The target is a bacterial protein containing a rubrerythrin diiron-binding domain, and the sequence shown may be just one domain of it. The binding site lies on its helices and mixes nonpolar patches with polar and charged side chains.

Target sequence: MPYGQAKEILNYASEFHKKAGEFYQRVADKEQSARVKLLLDYMVRHEKHLERTLNEYDKNVSSKALDAWYQYAKENQTFAALDSIKYSDNMSVNDIMKIGTTIDNCLITSYKGIVETAATPEIREIFENLLAMEEQQKHVKARAALGINDM

Starting sequence of the 72-residue minibinder: MISKEELERLFRARERALEEFKEDTKRAIEKLKRMGFADEILEEMYEEDLEFFEELLDEALEEIVEKIRERQ

In silico complex, binder last:
Amino acid sequence: MPYGQAKEILNYASEFHKKAGEFYQRVADKEQSARVKLLLDYMVRHEKHLERTLNEYDKNVSSKALDAWYQYAKENQTFAALDSIKYSDNMSVNDIMKIGTTIDNCLITSYKGIVETAATPEIREIFENLLAMEEQQKHVKARAALGINDM
Amino acid sequence: MISKEELERLFRARERALEEFKEDTKRAIEKLKRMGFADEILEEMYEEDLEFFEELLDEALEEIVEKIRERQ
């Protein structure tokens, strides 16, 4: 039965953000409006910052020796969700935001599952913090993209 | 064309929207700092979020001005 350490999940999450940034770049390389390119360029930079944040957090967390094994489903750590997302020329801001929500929910769902099954309070706290970060950043992105409508 | 009063109203709305976004985003970043995420990277994210929002806000204002011109 496959078991992972908390460090392996942090590494997966960091790689997921790296691949999400690469995905947004591929969409930006298609024929898109100036506004959609602006949003996609922001999404690329935002994902790179999240990747860096997780890499730095991993260094701090790993010093606590969080080597406890726990059971998790292998399917929750694939990149298939990213590979399956279809994109085209001339996408709308709303199309991009829907894709962004789908991508963000992949890690959010994984973190919720880990929090529910955490073997120790230390692991639970780590993944509660990661969950809070992902949900907060999802809201910030939505606030930015939708805030224009408040004018 | 567009009146001075309409332009001033739009600029004040822009300023209010920008200040609200700054306050909300700064609170979010400070919360993440307390959770142990790296300050320097979070500050870079804040600056990029602000730059992005400001660019979108200015594009939206340009669209509003054009719509007013088309109706006059």

The binder meets this site with two helices and the loop between them. Its loop lies against target Thr53, Tyr57 and Met133, and its second helix runs past target His49 and Tyr42 toward Arg35 and Ile148. Each variant is made from the best design so far, called the parent sequence, and compared with it. All structures and effects on binding come from a computational model, not from measurement.

## Variant 1: Phe37→Trp

How does a larger aromatic ring fare in the binder's loop?

Prediction: With Phe37→Trp, the modelled interaction gets much weaker. Phenylalanine nestles among target Thr53, Tyr57, Asn129, Leu130 and Met133. Tryptophan no longer touches Asn129, and binder Met35 loses contact with target Ala132, suggesting that the extra bulk disturbs a close fit.

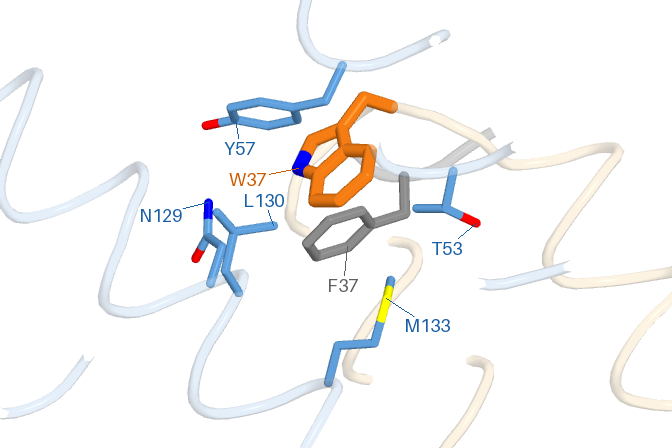
Phe37→Trp, with the old side chain in gray, the new one in orange, and target Thr53, Tyr57, Asn129, Leu130 and Met133 in blue. Here and below, any dashes link polar atoms that lie close in one sampled model; the text follows the consensus of the predictions, so the two can differ.

## Variant 2: Phe37→Tyr

What if the same ring gains only a hydroxyl group?

Prediction: Phe37→Tyr is far inferior by the score. Tyrosine forms hydrogen bonds to the backbone of target Asn129 and Leu130, but gives up packing against Thr53 and Leu130. The polar bonds apparently cannot make up for phenylalanine's nonpolar fit.

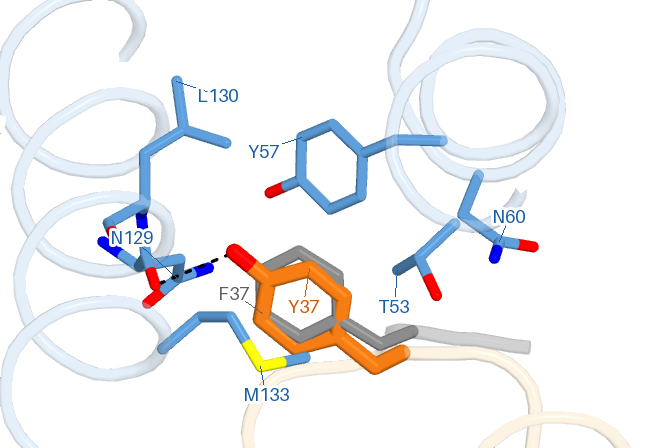
Phe37→Tyr among target Thr53, Tyr57, Asn129, Leu130 and Met133.

## Variant 3: Glu44→Phe

What comes of trading a charge for a ring early in the binder's second helix?

Prediction: Glu44→Phe is expected to be deleterious. Glutamate forms a salt bridge with target Arg52, whereas phenylalanine only grazes that residue and His49. Binder Phe21 gains contact with target Arg143, but the lost charge pair probably matters more.

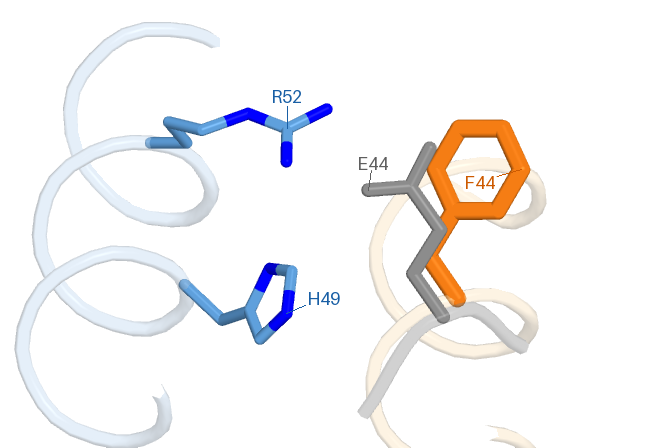
Glu44→Phe beside target His49 and Arg52.

## Variant 4: Glu48→Asp

One turn further along, what does shortening an acidic side chain do?

Prediction: Glu48→Asp makes the modelled interaction stronger, and this variant becomes the parent sequence. Glutamate rests against target Arg45 and His49 and forms a salt bridge with the arginine. Aspartate keeps the bridge and exchanges the packing for a hydrogen bond to His49. Its shorter reach may position the carboxylate to serve both partners.

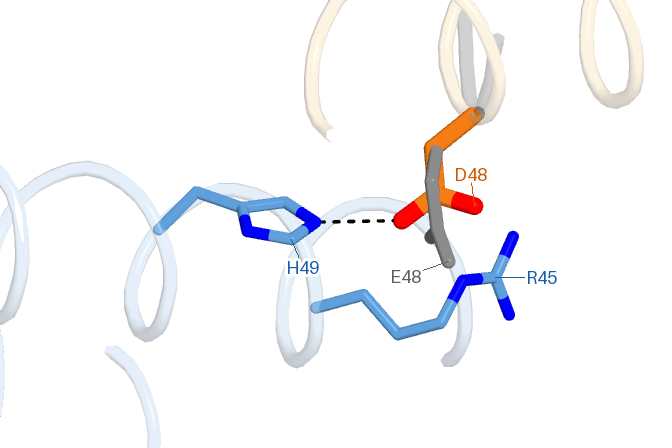
Glu48→Asp with target Arg45 and His49.

## Variant 5: Ile41→Ala

How does a smaller side chain fare near the start of the second helix?

Prediction: The Ile41→Ala variant is much less likely to bind, by the model. Isoleucine spans target His49, Arg52, Thr53 and Glu56, while alanine's methyl group reaches only Thr53. Binder Asp48 also settles against target His49 and loses its salt bridge to Arg45. Isoleucine's bulk seems to help seat this stretch of helix.

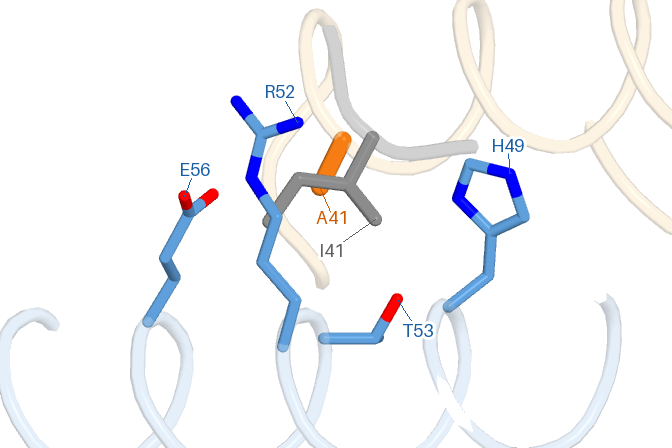
Ile41→Ala facing target His49, Arg52, Thr53 and Glu56.

## Variant 6: Thr25→Ala

What happens when alanine replaces a threonine in the binder's first helix?

Prediction: Thr25→Ala is about level with the parent sequence by the score and is not carried forward. Threonine only brushes target Val140, and alanine has no consistent partner, so there is probably little to lose.

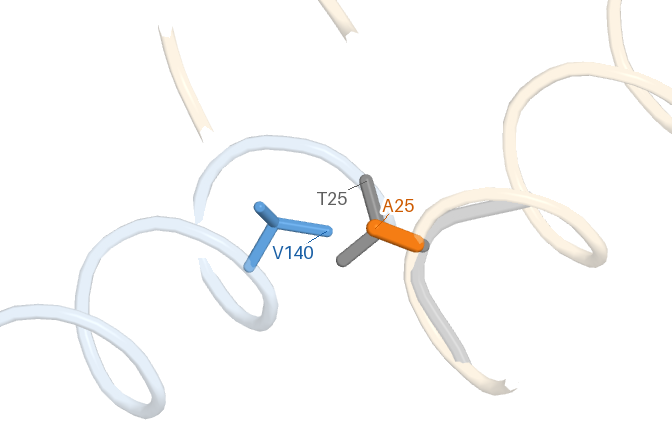
Thr25→Ala near target Val140.

## Variant 7: Met45→Glu

How does the second helix respond when a methionine gives way to an acid?

Prediction: Met45→Glu is expected to be strongly deleterious. Methionine lies against target His49, Leu50 and Gln137. Glutamate keeps only His49 of these and adds a hydrogen bond to His46. Although binder Phe53 gains contact with target Gly147, binder Asp48 loses its bridge to target Arg45, and binder Phe52 leaves target Ala144. A charge is probably a poor substitute for nonpolar packing here.

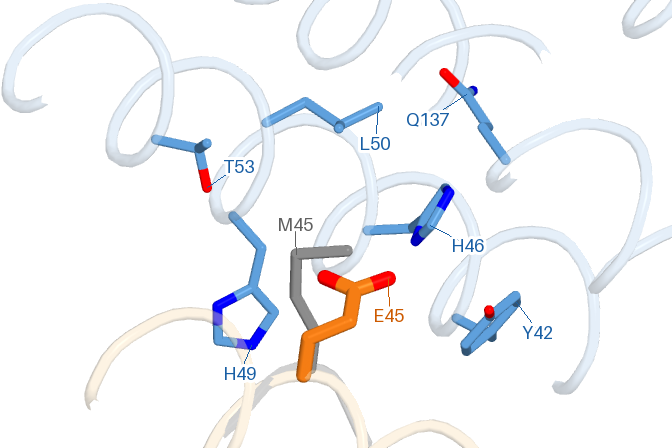
Met45→Glu among target His46, His49, Leu50 and Gln137.

## Variant 8: Phe52→Trp

What does a larger ring do midway along the second helix?

Prediction: Phe52→Trp leaves the modelled interaction essentially unchanged, and the parent sequence stays. Either ring contacts target Leu39, Tyr42 and Ala144, so there appears to be room. The first helix gains contacts with target His139, Gly147 and Met151, perhaps offset by binder Met45 and Glu59 losing their packing against target Gln137 and Arg35, respectively.

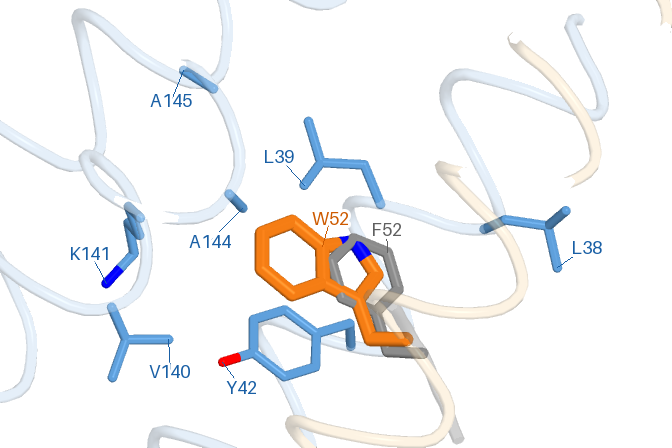
Phe52→Trp with target Leu38, Leu39, Tyr42 and Ala144.

## Variant 9: Asp49→Glu

What follows from lengthening the acid at binder position 49?

Prediction: The modelled interaction gets weaker with Asp49→Glu. Aspartate forms hydrogen bonds to target Tyr42 and His46 and touches Tyr42 and Val140. Glutamate retains only the packing against Tyr42, as though its carboxylate overshoots. Elsewhere, binder Glu59 gains a salt bridge to target Arg35, while binder Phe52 loses target Ala144.

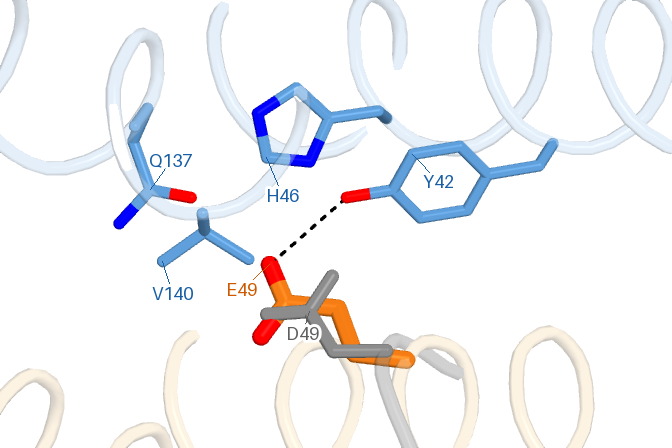
Asp49→Glu beside target Tyr42, His46, Gln137 and Val140.

## Variant 10: Met35→Glu

How does a negative charge fare at the end of the first helix?

Prediction: Met35→Glu is inferior by the score. Methionine covers target Asn129 and Ala132. Glutamate stays against Asn129 and adds a backbone hydrogen bond with it, but loses Ala132, whose methyl group presumably prefers a nonpolar neighbor.

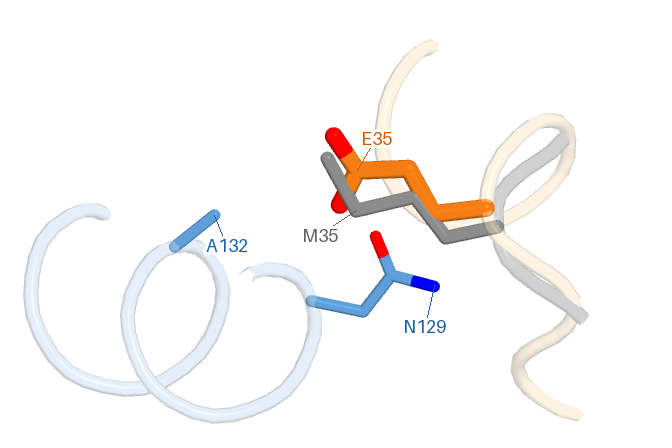
Met35→Glu next to target Asn129 and Ala132.

## Variant 11: Met45→Ile and Glu59→Lys

What do a branched side chain and a charge reversal do together in the second helix?

Prediction: Met45→Ile with Glu59→Lys is less likely to bind, by the model. Isoleucine keeps methionine's contact with target His49 but misses Leu50 and Gln137. Lysine has no lasting contact, where glutamate leans on target Arg35. Shorter reach, an unsuitable charge or both could be responsible.

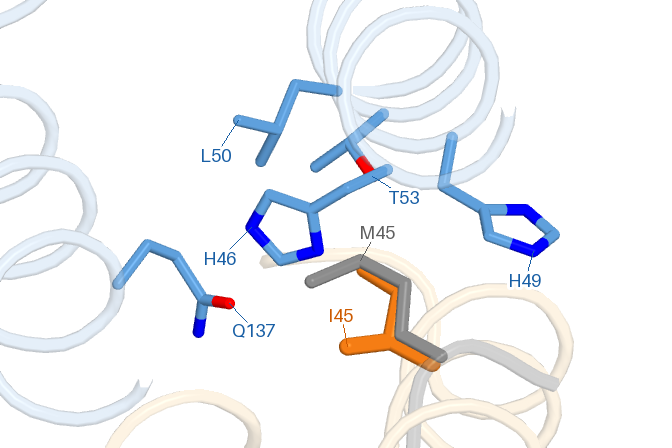
Met45→Ile among target His46, His49, Leu50 and Gln137.

## Variant 12: Glu63→Lys

What does reversing a charge late in the second helix do?

Prediction: Glu63→Lys weakens the modelled interaction. A salt bridge with target Arg35 gives way to neighboring positive charges, which likely repel. Binder Glu59 picks up a bridge to that arginine, while binder Phe21 loses contact with target Ala144.

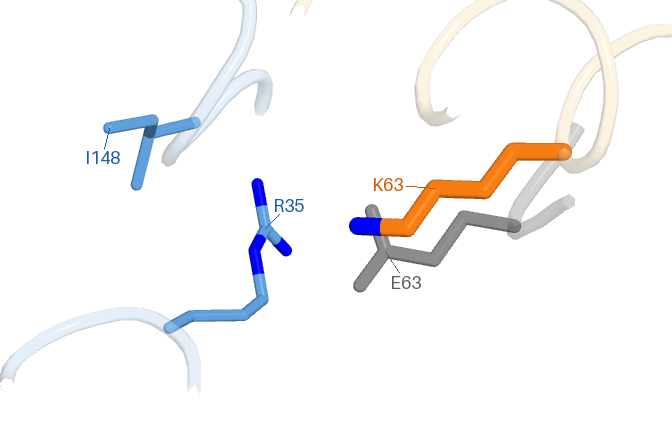
Glu63→Lys with target Arg35 and Ile148.

## Variant 13: Ile29→Thr and Met35→Ser

How does the first helix fare with two smaller, polar side chains?

Prediction: Together, Ile29→Thr and Met35→Ser are expected to be deleterious. Threonine loses isoleucine's faint contact with target Gln137. Serine, like glutamate earlier, touches target Asn129 and makes a backbone hydrogen bond with it but misses Ala132. Binder Phe53 gains target Gly147, and binder Phe52 loses target Ala144. The result fits a need for nonpolar reach at position 35, though neither replacement is tested alone.

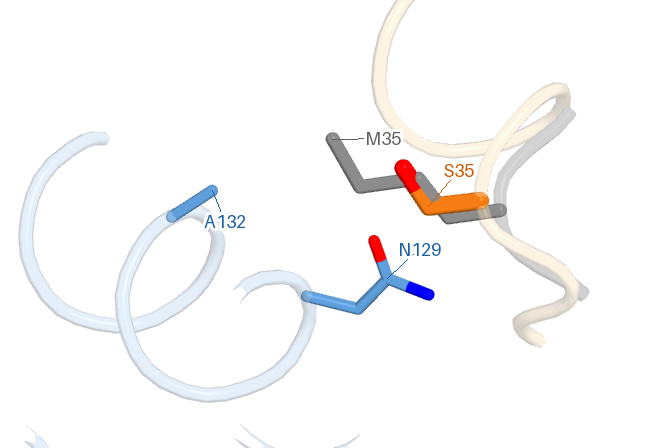
Met35→Ser beside target Asn129 and Ala132.

## Variant 14: Ala60→Ile

What does more nonpolar bulk do at position 60 of the second helix?

Prediction: Ala60→Ile is superior by the score and joins Asp48 in the parent sequence. Both alanine and isoleucine touch target Ile148, and binder Glu59 now forms a salt bridge with target Arg35. The larger side chain may fill the space more snugly, though the contacts do not settle the cause.

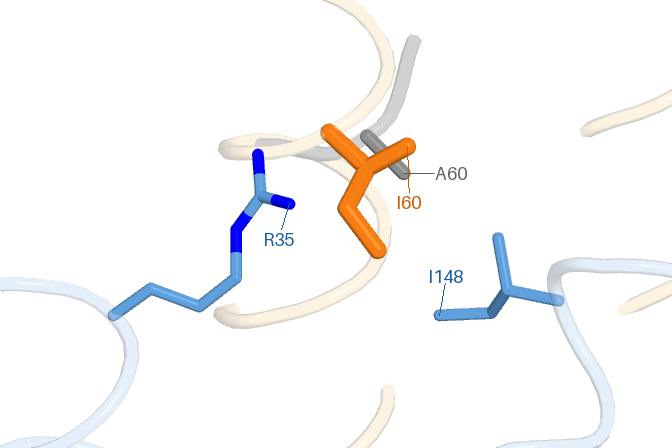
Ala60→Ile near target Arg35 and Ile148.

## Variant 15: Phe21→Leu

What if a first-helix residue stays nonpolar but is no longer aromatic?

Prediction: Phe21→Leu makes binding less likely, by the model. The ring lies across target Arg143 and Ala144, whereas leucine reaches only Arg143. Binder Glu59 and Ile60 gain contacts, but binder Leu32 and Ile41 lose some packing, and binder Asp49 loses its hydrogen bond to target His46. The broad ring may help set how the whole binder sits.

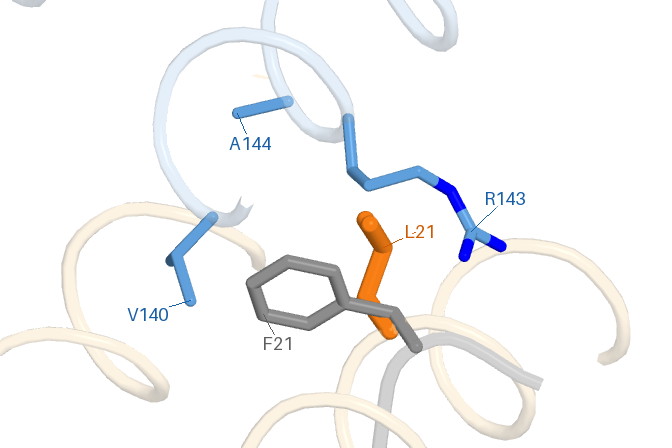
Phe21→Leu facing target Val140, Arg143 and Ala144.

## Variant 16: Glu63→Lys alongside Ile60

How does this charge reversal fare now that the parent sequence carries Ile60?

Prediction: Here Glu63→Lys is far inferior by the score. The salt bridge to target Arg35 disappears, and lysine scarcely meets that residue. Binder Lys31 and Glu59 gain some packing while binder Ile41 and Leu56 lose some. Seen in both backgrounds, the broken charge pair is the likeliest cause.

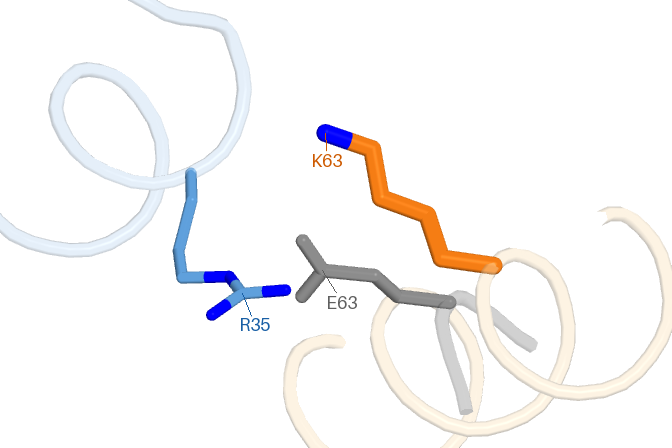
Glu63→Lys beside target Arg35.

## Variant 17: Glu59→Gln

What happens when a nearby binder acid becomes an uncharged amide?

Prediction: Glu59→Gln is expected to be neutral and is not kept. Glutamate rests against target Arg35 and forms a salt bridge with it, while glutamine only skims Arg35 and Leu38. This bridge appears dispensable, perhaps because binder Glu63 already pairs with the arginine.

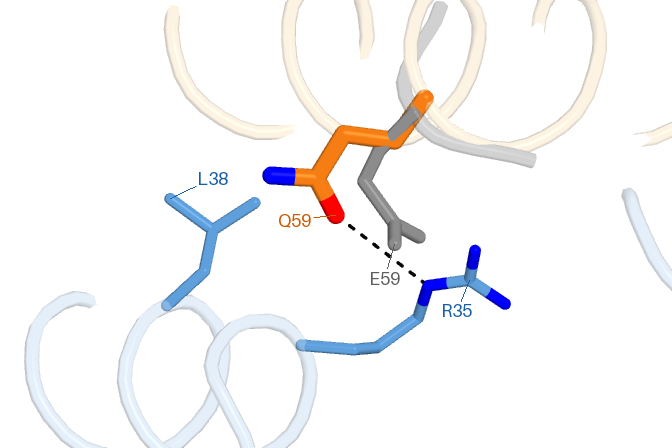
Glu59→Gln with target Arg35 and Leu38.

## Variant 18: Ala17→Lys and Leu56→Phe

What comes of adding a positive charge to the first helix and a ring to the second?

Prediction: With Ala17→Lys and Leu56→Phe, the modelled interaction gets stronger, and both are kept. Alanine hardly reaches target Met151, but lysine lies against it, forms a salt bridge with target Asp150 and donates a hydrogen bond to the backbone of Gly147. Phenylalanine retains leucine's contacts with target Arg35, Ala145 and Ile148 and adds Leu38 and Val93. Binder Ile64 also meets target Met151, while binder Asp48 gains packing against target Arg45 and loses its hydrogen bond to His49. Both replacements plausibly help, but their contributions cannot be separated.

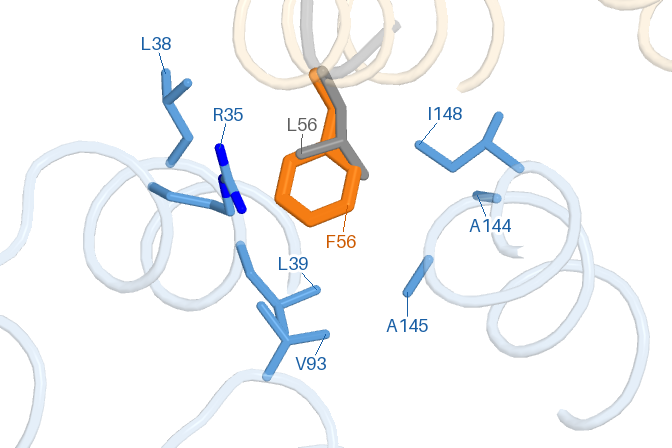
Leu56→Phe among target Arg35, Leu38, Val93, Ala145 and Ile148.

## What the predictions favor

The best design overall is variant 18, which carries Ala17→Lys, Glu48→Asp, Leu56→Phe and Ala60→Ile. It is far superior to the start by the score, and its interface is predicted with confidence.

Final sequence: MISKEELERLFRARERKLEEFKEDTKRAIEKLKRMGFADEILEEMYEDDLEFFEEFLDEILEEIVEKIRERQ

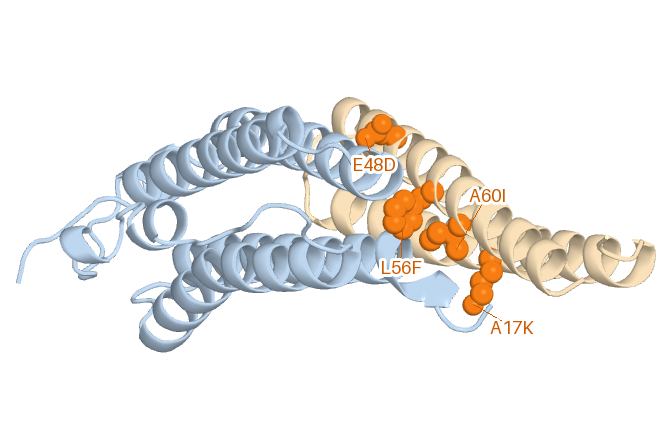
The whole final complex, with the target in pale blue, the binder in pale orange and the side chains that differ from the start as orange spheres.

The predictions favor a binder built around closely fitting nonpolar side chains: Phe37 in the loop, Ile41 and the long, flexible Met45 just after it, and Phe21 and Met35 on the first helix. Near target Ile148 they favor more bulk, with isoleucine at binder position 60. Phenylalanine at binder position 56 is favored at least in combination with Lys17, which reaches target Asp150.

Among polar contacts, the model prefers binder acids facing target arginines: Glu44 opposite Arg52, Asp48 opposite Arg45 and Glu63 opposite Arg35. Length matters too, since aspartate is preferred to glutamate at binder positions 48 and 49. There is latitude at positions 25, 52 and 59, where alanine, tryptophan and glutamine, respectively, make little predicted difference.

The changes to avoid in the binder, by these predictions, are enlarging Phe37 or giving it a hydroxyl, trimming Ile41 or Phe21, putting an acid in place of Met35 or Met45, swapping Glu44 for a nonpolar ring, and placing a positive charge at position 63.